Side-chain swaps in a minibinder against a Fur family regulator

A loop lysine stood out in the binding site on the target, a Fur family transcriptional regulator from Fannyhessea vaginae. The starting design, a three-helix minibinder of 72 residues, met it with salt bridges, side-chain packing and a backbone hydrogen bond. All structures and binding outcomes described here were computed rather than measured.

Target sequence: MYEGSLGVVVERRSYNTRQKKIIGEFLANNQDHYLSVDEIYARLAQQNESPGRTTVYRTLEAFVKDGIVAKVAAPGGEESRYRLAGKGQEYGQLVCICCGKVIPFDCDALVNFASHVHNEHKFVVDLMRSVMYGYCSDCTLHQSPAVHDKK

Starting binder sequence: NLTRKEEMDLKFEEILRKTIELAEKRKYKSEEERREFLKYVLEKSEELEKKMEETGYAIYMLVFYYEVLEAQ

Structure prediction before any mutation:
């Protein structure tokens, strides 16, 4: 039935649109962190109407394909993390392993580092895709030395 | 071949164009309602252009696009 099929398509578009809006609003309000699908899903699940995990994953991947969201793998082989992509983002970034916070990095220092690497190792660093992983000041109280000492 | 800045600007412009098209094609109960909503969309879009220049993120325009799409 054409009319029934059109009705189903319209309802599916409205549902999908609302779910994408919810995820988009979340990203707009959490732009300082690289977050995993599970973290985004868990944060959204605190709301009355929240997307399922598969919807979160699919929407984030669609935003990555469109260039709206940046995707990066964690250094320990963990799940990918997602954050808004910005047009002025041409610097290296510091990503906190503990909380996912992103700290912009001074491009002068990176340019000198990249030049040095080129001269010493004949390797061209792609600074726009470069990420350094570590621990932010908020997480320093709970990072490696304290964890190692505890176990 | 495009730079990251050029790709983001093009993506923003694409979303903006689609948002205006949706508002223009929407069925309205009256011409007065049509003028009021189109004025709202255009004014909001100008605000979001400033937000894009300020932040560099197209997400704000994309969220508004979904809002307009929901209003269909």

Binder helices 1 and 2 flanked that lysine, target K87, while helix 3 lay along the target helix spanning T17 to A28. Each round made swaps in the running best, which was initially the starting design.

(1) Taken alone, the I59->V variant was predicted to bind far less tightly than the running best. In binder helix 3, I59 had rested against target G24, A28, I68 and L84. Valine is one carbon smaller and may have underfilled this hydrophobic patch, although the variant gave no reliable pose in which to check.

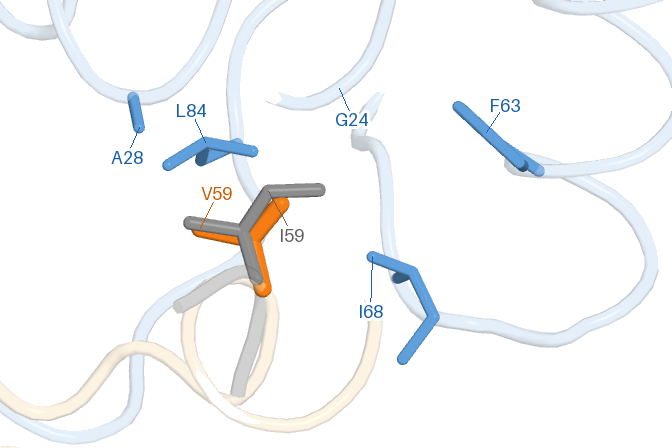
I59->V beside target G24, A28, F63, I68 and L84, with the old side chain in gray, the new one in orange and target residues in blue. Only one of the repeated predictions is pictured each time, with dashes for its possible hydrogen bonds; some don't hold up in repeat predictions, and the text doesn't count them.

(2) Y57->R/Y60->F yielded a binder expected to grip the target much less firmly. Binder loop residue Y57 had lain against target Q31, L84, A85 and G86 and hydrogen-bonded to R83. In helix 3, Y60 had touched target A28 and hydrogen-bonded to Q31. Arginine would bring positive charge near target R83, and phenylalanine lacks the hydroxyl, but the variant's placement was uncertain and neither swap was tested separately.

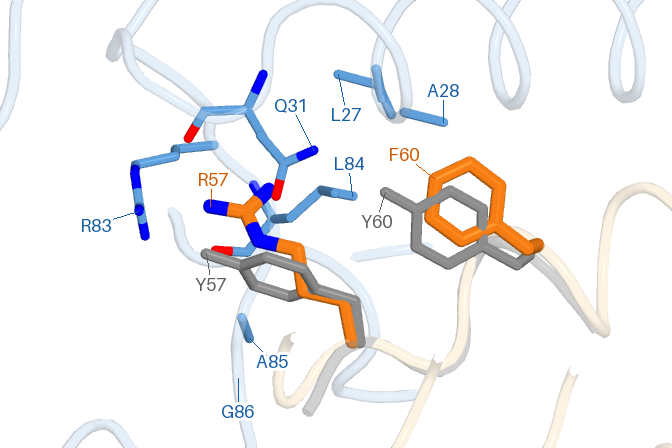
Y57->R/Y60->F laid onto the earlier design's pose, near target A28, Q31, R83 and L84.

(3) Y57->M/E67->D probably left the binder holding the target far less tightly, according to the prediction. Methionine removed the ring and hydroxyl that binder Y57 had presented around target R83 to G86, while aspartate shortened a helix 3 side chain that only grazed target K21. No dependable pose emerged. The tyrosine's broader contacts made its loss the likelier cause, though the pair could not establish this.

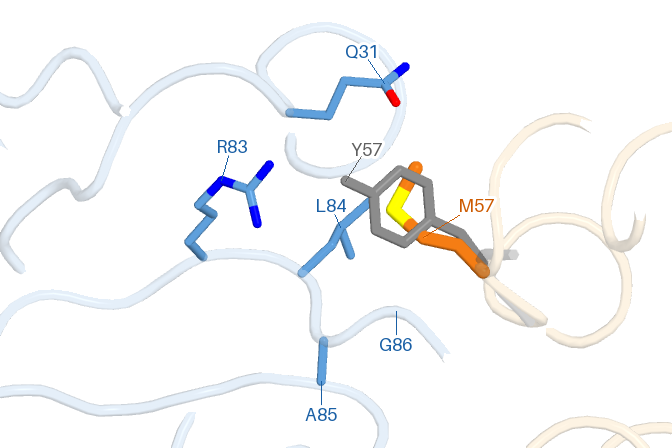
Y57->M superimposed on the earlier pose, with target Q31 and R83 to G86.

(4) With Y57->H, predicted binding was much poorer. This round isolated binder position 57, and the complex could no longer be modeled with confidence. Histidine is aromatic but smaller and more polar, which suggested that tyrosine's reach toward target R83, or its broad face against L84 to G86, mattered.

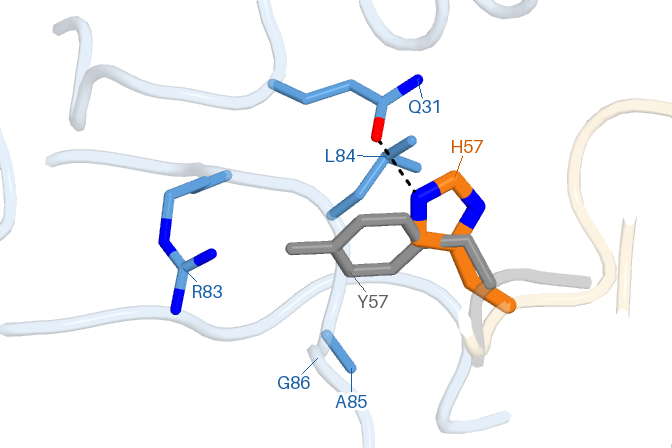
Y57->H beside target Q31, R83, L84, A85 and G86.

(5) When M8->H/K11->R was modeled, the complex was strongly destabilized. In binder helix 1, M8 had contacted target A85 and K87, and K11 had leaned on target I68 and formed a salt bridge with D66. Histidine replaced a flexible nonpolar chain with a polar ring, whereas arginine kept the charge in a bulkier group. The new contacts were unresolved, and either swap could have been responsible.

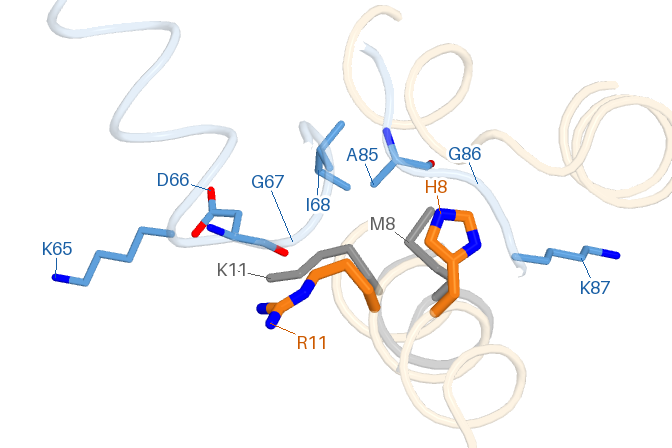
M8->H/K11->R with target D66, I68, A85 and K87.

(6) On its own, the I59->L variant was computed to bind far more weakly than the running best, and it found no trustworthy pose. Leucine matches isoleucine in size and hydrophobicity but branches one carbon farther out. Together with the valine result, this implied that the patch around target G24, A28 and L84 was sensitive to shape as well as volume.

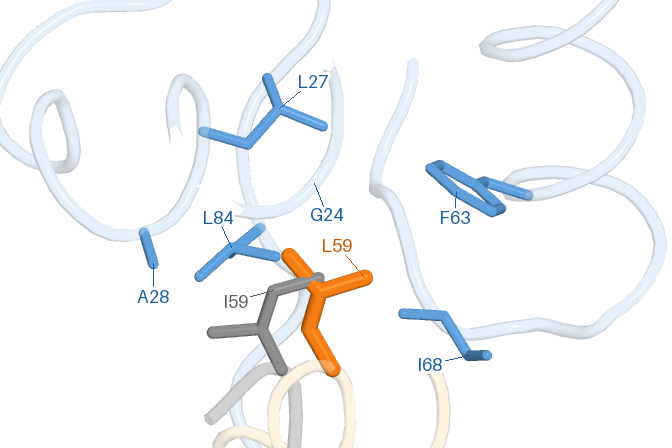
I59->L among target G24, L27, A28, F63, I68 and L84.

(7) T3->S/L42->K produced a binder predicted to grip the target more firmly, and it became the running best. Neither binder position 3, in the N-terminal loop, nor position 42, in helix 2, made lasting contact with the target before or after. The contacts therefore did not explain the gain. An indirect effect on the binder's fold or surface charge was possible, but could not be assigned to either swap.

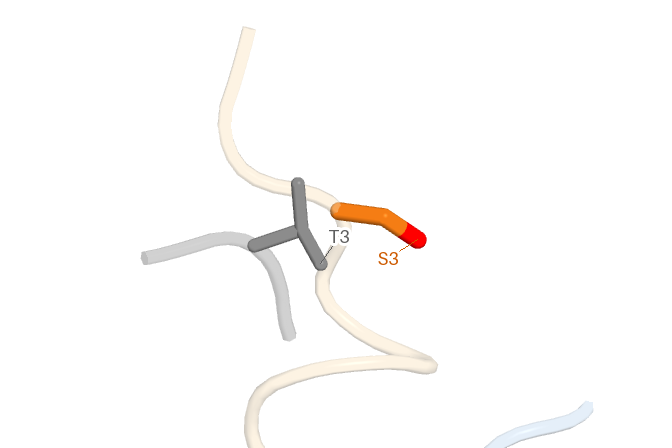
T3->S, with no target residue near enough to be drawn.

(8) E67->V was expected to leave the binder much more loosely bound than the new running best. Binder E67 had only brushed target K21, and the variant could not be placed reliably, so contacts offered little explanation. The acid may have complemented that basic stretch of the target, and β-branched valine is also a poor helix former.

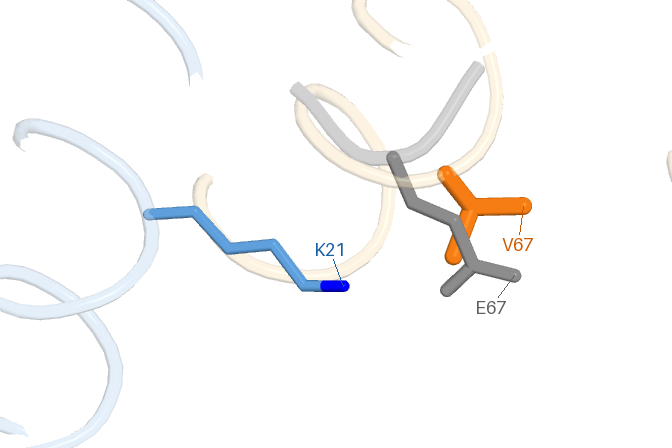
E67->V overlaid on the earlier pose, next to target K21.

(9) Once E70->K was made, computed binding was far poorer. Near the end of binder helix 3, E70 had lain against target T17 and R18 and formed a salt bridge with K21. Reversing its charge plausibly turned attraction into repulsion, although there was no credible pose to show the lysine's contacts.

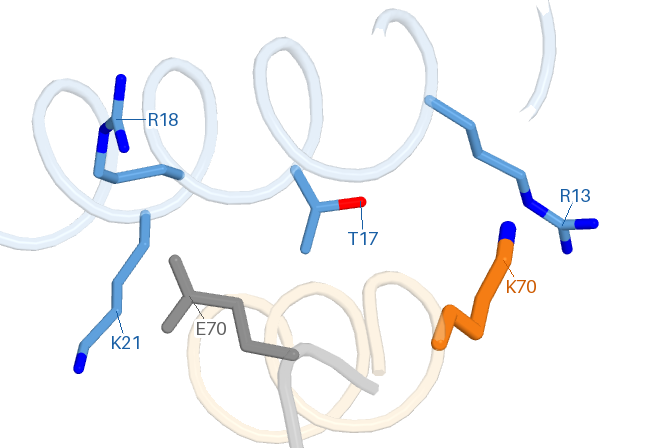
E70->K placed on the earlier pose, with target R13, T17, R18 and K21.

(10) Modeling E70->W gave a greatly destabilized complex with no well-defined arrangement. Tryptophan offered a large surface for packing but could not replace the salt bridge to target K21. Lost charge, added bulk or both may have been the cause.

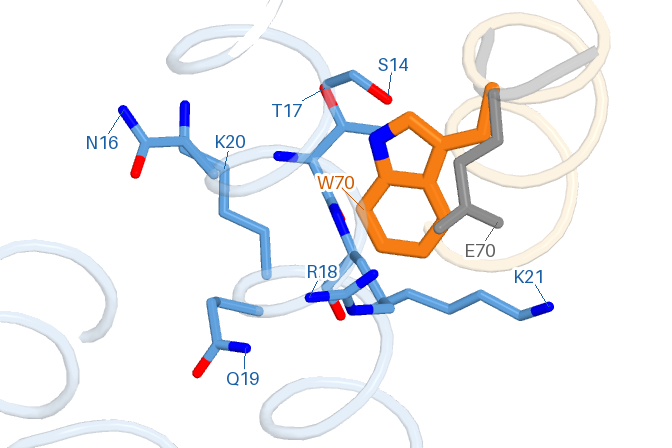
E70->W set onto the earlier pose, near target S14, T17, R18, K20 and K21.

(11) By itself, the E70->I variant was predicted to bind much less tightly than the running best, and its position on the target was uncertain. Basic, aromatic and aliphatic replacements had now fared alike. The simplest inference was that the binder depended on the carboxylate they all removed from beside target R18 and K21.

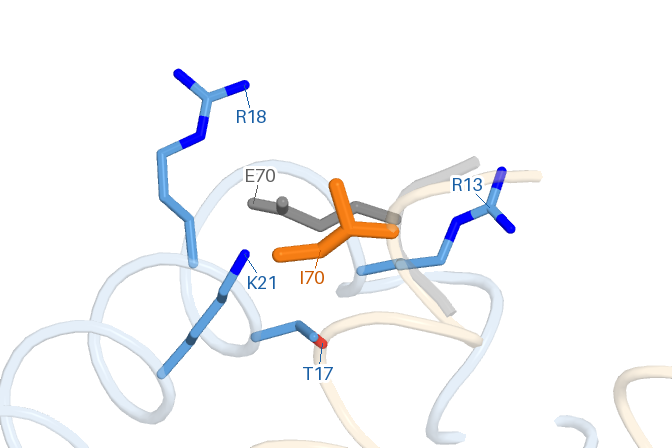
E70->I facing target R13, T17, R18 and K21.

(12) E53->L/V63->K gave a binder with a far weaker modeled grip. In binder helix 2, E53 had formed a salt bridge with target K87, which leucine could not supply. In helix 3, V63 had fitted against target K21, G24 and E25, where a long, charged lysine may have been hard to accommodate. The pose was unreliable, and the two effects could not be separated.

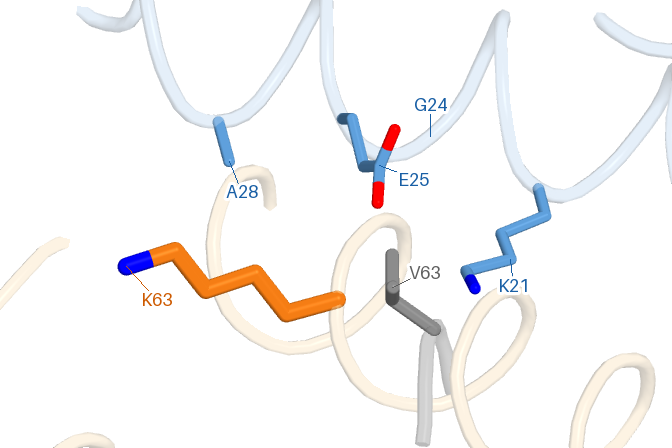
V63->K laid over the earlier pose, against target K21, G24, E25 and A28.

(13) E67->L probably left binding far weaker, as computed, and gave no convincing pose. Leucine suits helices well, so helix propensity alone could not account for both this result and that of valine. Loss of negative charge near target K21 fitted both, despite the marginal direct contact. The aspartate of round 3 did not test this idea, because binder Y57 had changed with it.

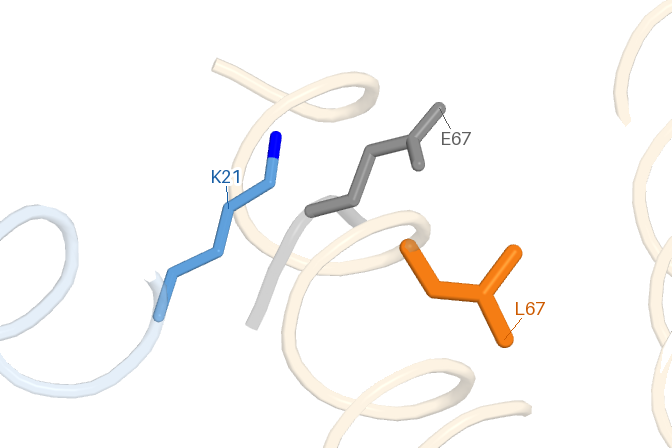
E67->L superimposed on the earlier pose, beside target K21.

(14) With M52->F, binding was predicted to be better, and the swap was carried into the running best. This residue of binder helix 2 lay against target K87 both before and after, while binder E70 lost its contact with target T17. A rigid, flat ring may have supported the lysine's aliphatic stem better than flexible methionine, though it gained no new contact partner.

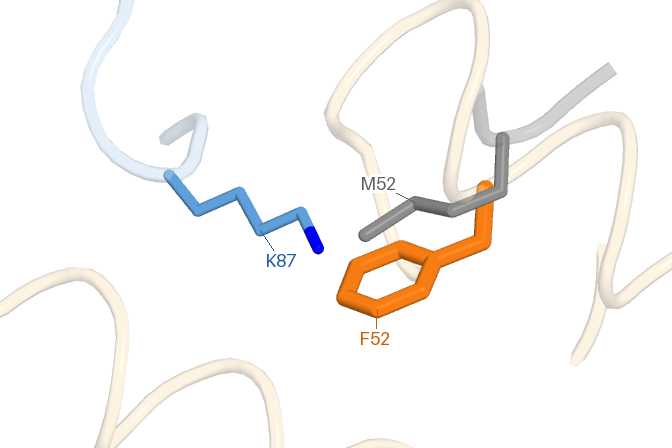
M52->F alongside target K87.

(15) When M8->F was modeled, the complex was destabilized. Phenylalanine in binder helix 1 kept methionine's contacts with target A85, G86 and K87. However, nearby binder K11 lost its salt bridge to target D66 and its packing against I68, gaining a hydrogen bond to the D66 backbone instead. The stiffer, bulkier ring may have disturbed how this helix was seated.

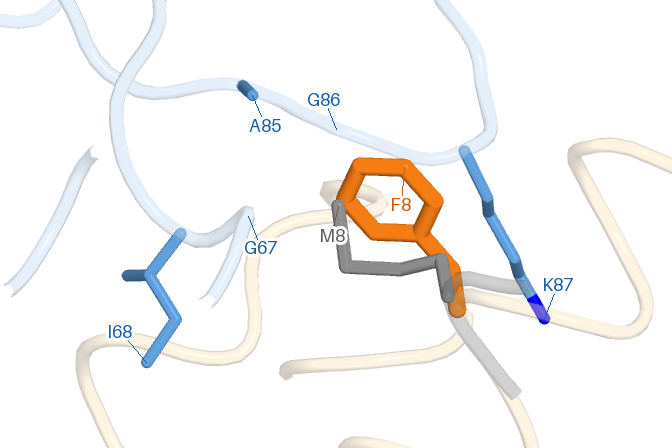
M8->F with target G67, I68, A85, G86 and K87.

(16) Taken alone, the D9->E variant was expected to bind about as tightly as the running best, and it was not kept. Either acid in binder helix 1 formed the salt bridge to target K87, and binder E70 regained contact with target T17. The flexible lysine apparently accommodated the extra methylene.

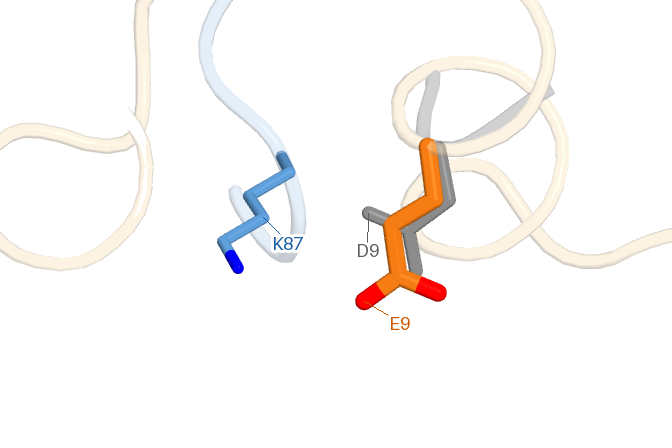
D9->E next to target K87.

The best design overall carried T3->S/L42->K/M52->F. It had a confidently modeled interface and was predicted to bind far better than the starting design.

Final binder sequence: NLSRKEEMDLKFEEILRKTIELAEKRKYKSEEERREFLKYVKEKSEELEKKFEETGYAIYMLVFYYEVLEAQ

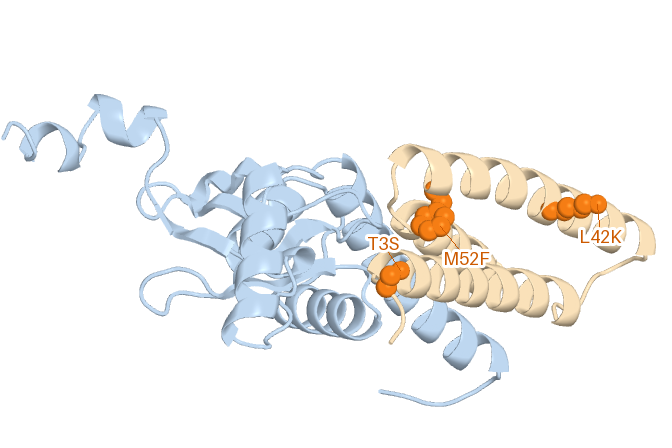
The whole final complex, with the target in pale blue, the binder in pale orange and side chains that differ from the start as orange spheres.

The predictions favored a binder that surrounded target K87 with a phenylalanine at position 52, a methionine at 8 and an acid of either length at 9. Binder E53 added a salt bridge there and G56 a backbone hydrogen bond. They also favored tyrosine at 57 against target L84 to G86, isoleucine at 59 on the hydrophobic patch, and glutamates at 67 and 70 near target K21. Binder K11, Y60, L62, V63 and Y66 lined the interface too, but were never changed singly, and S3 and K42, away from it, were supported only as a pair. The swaps predicted to be worth avoiding were those that reshaped I59 even subtly, replaced Y57 with a smaller ring, put a bulky ring at position 8, or removed the negative charges near the end of helix 3.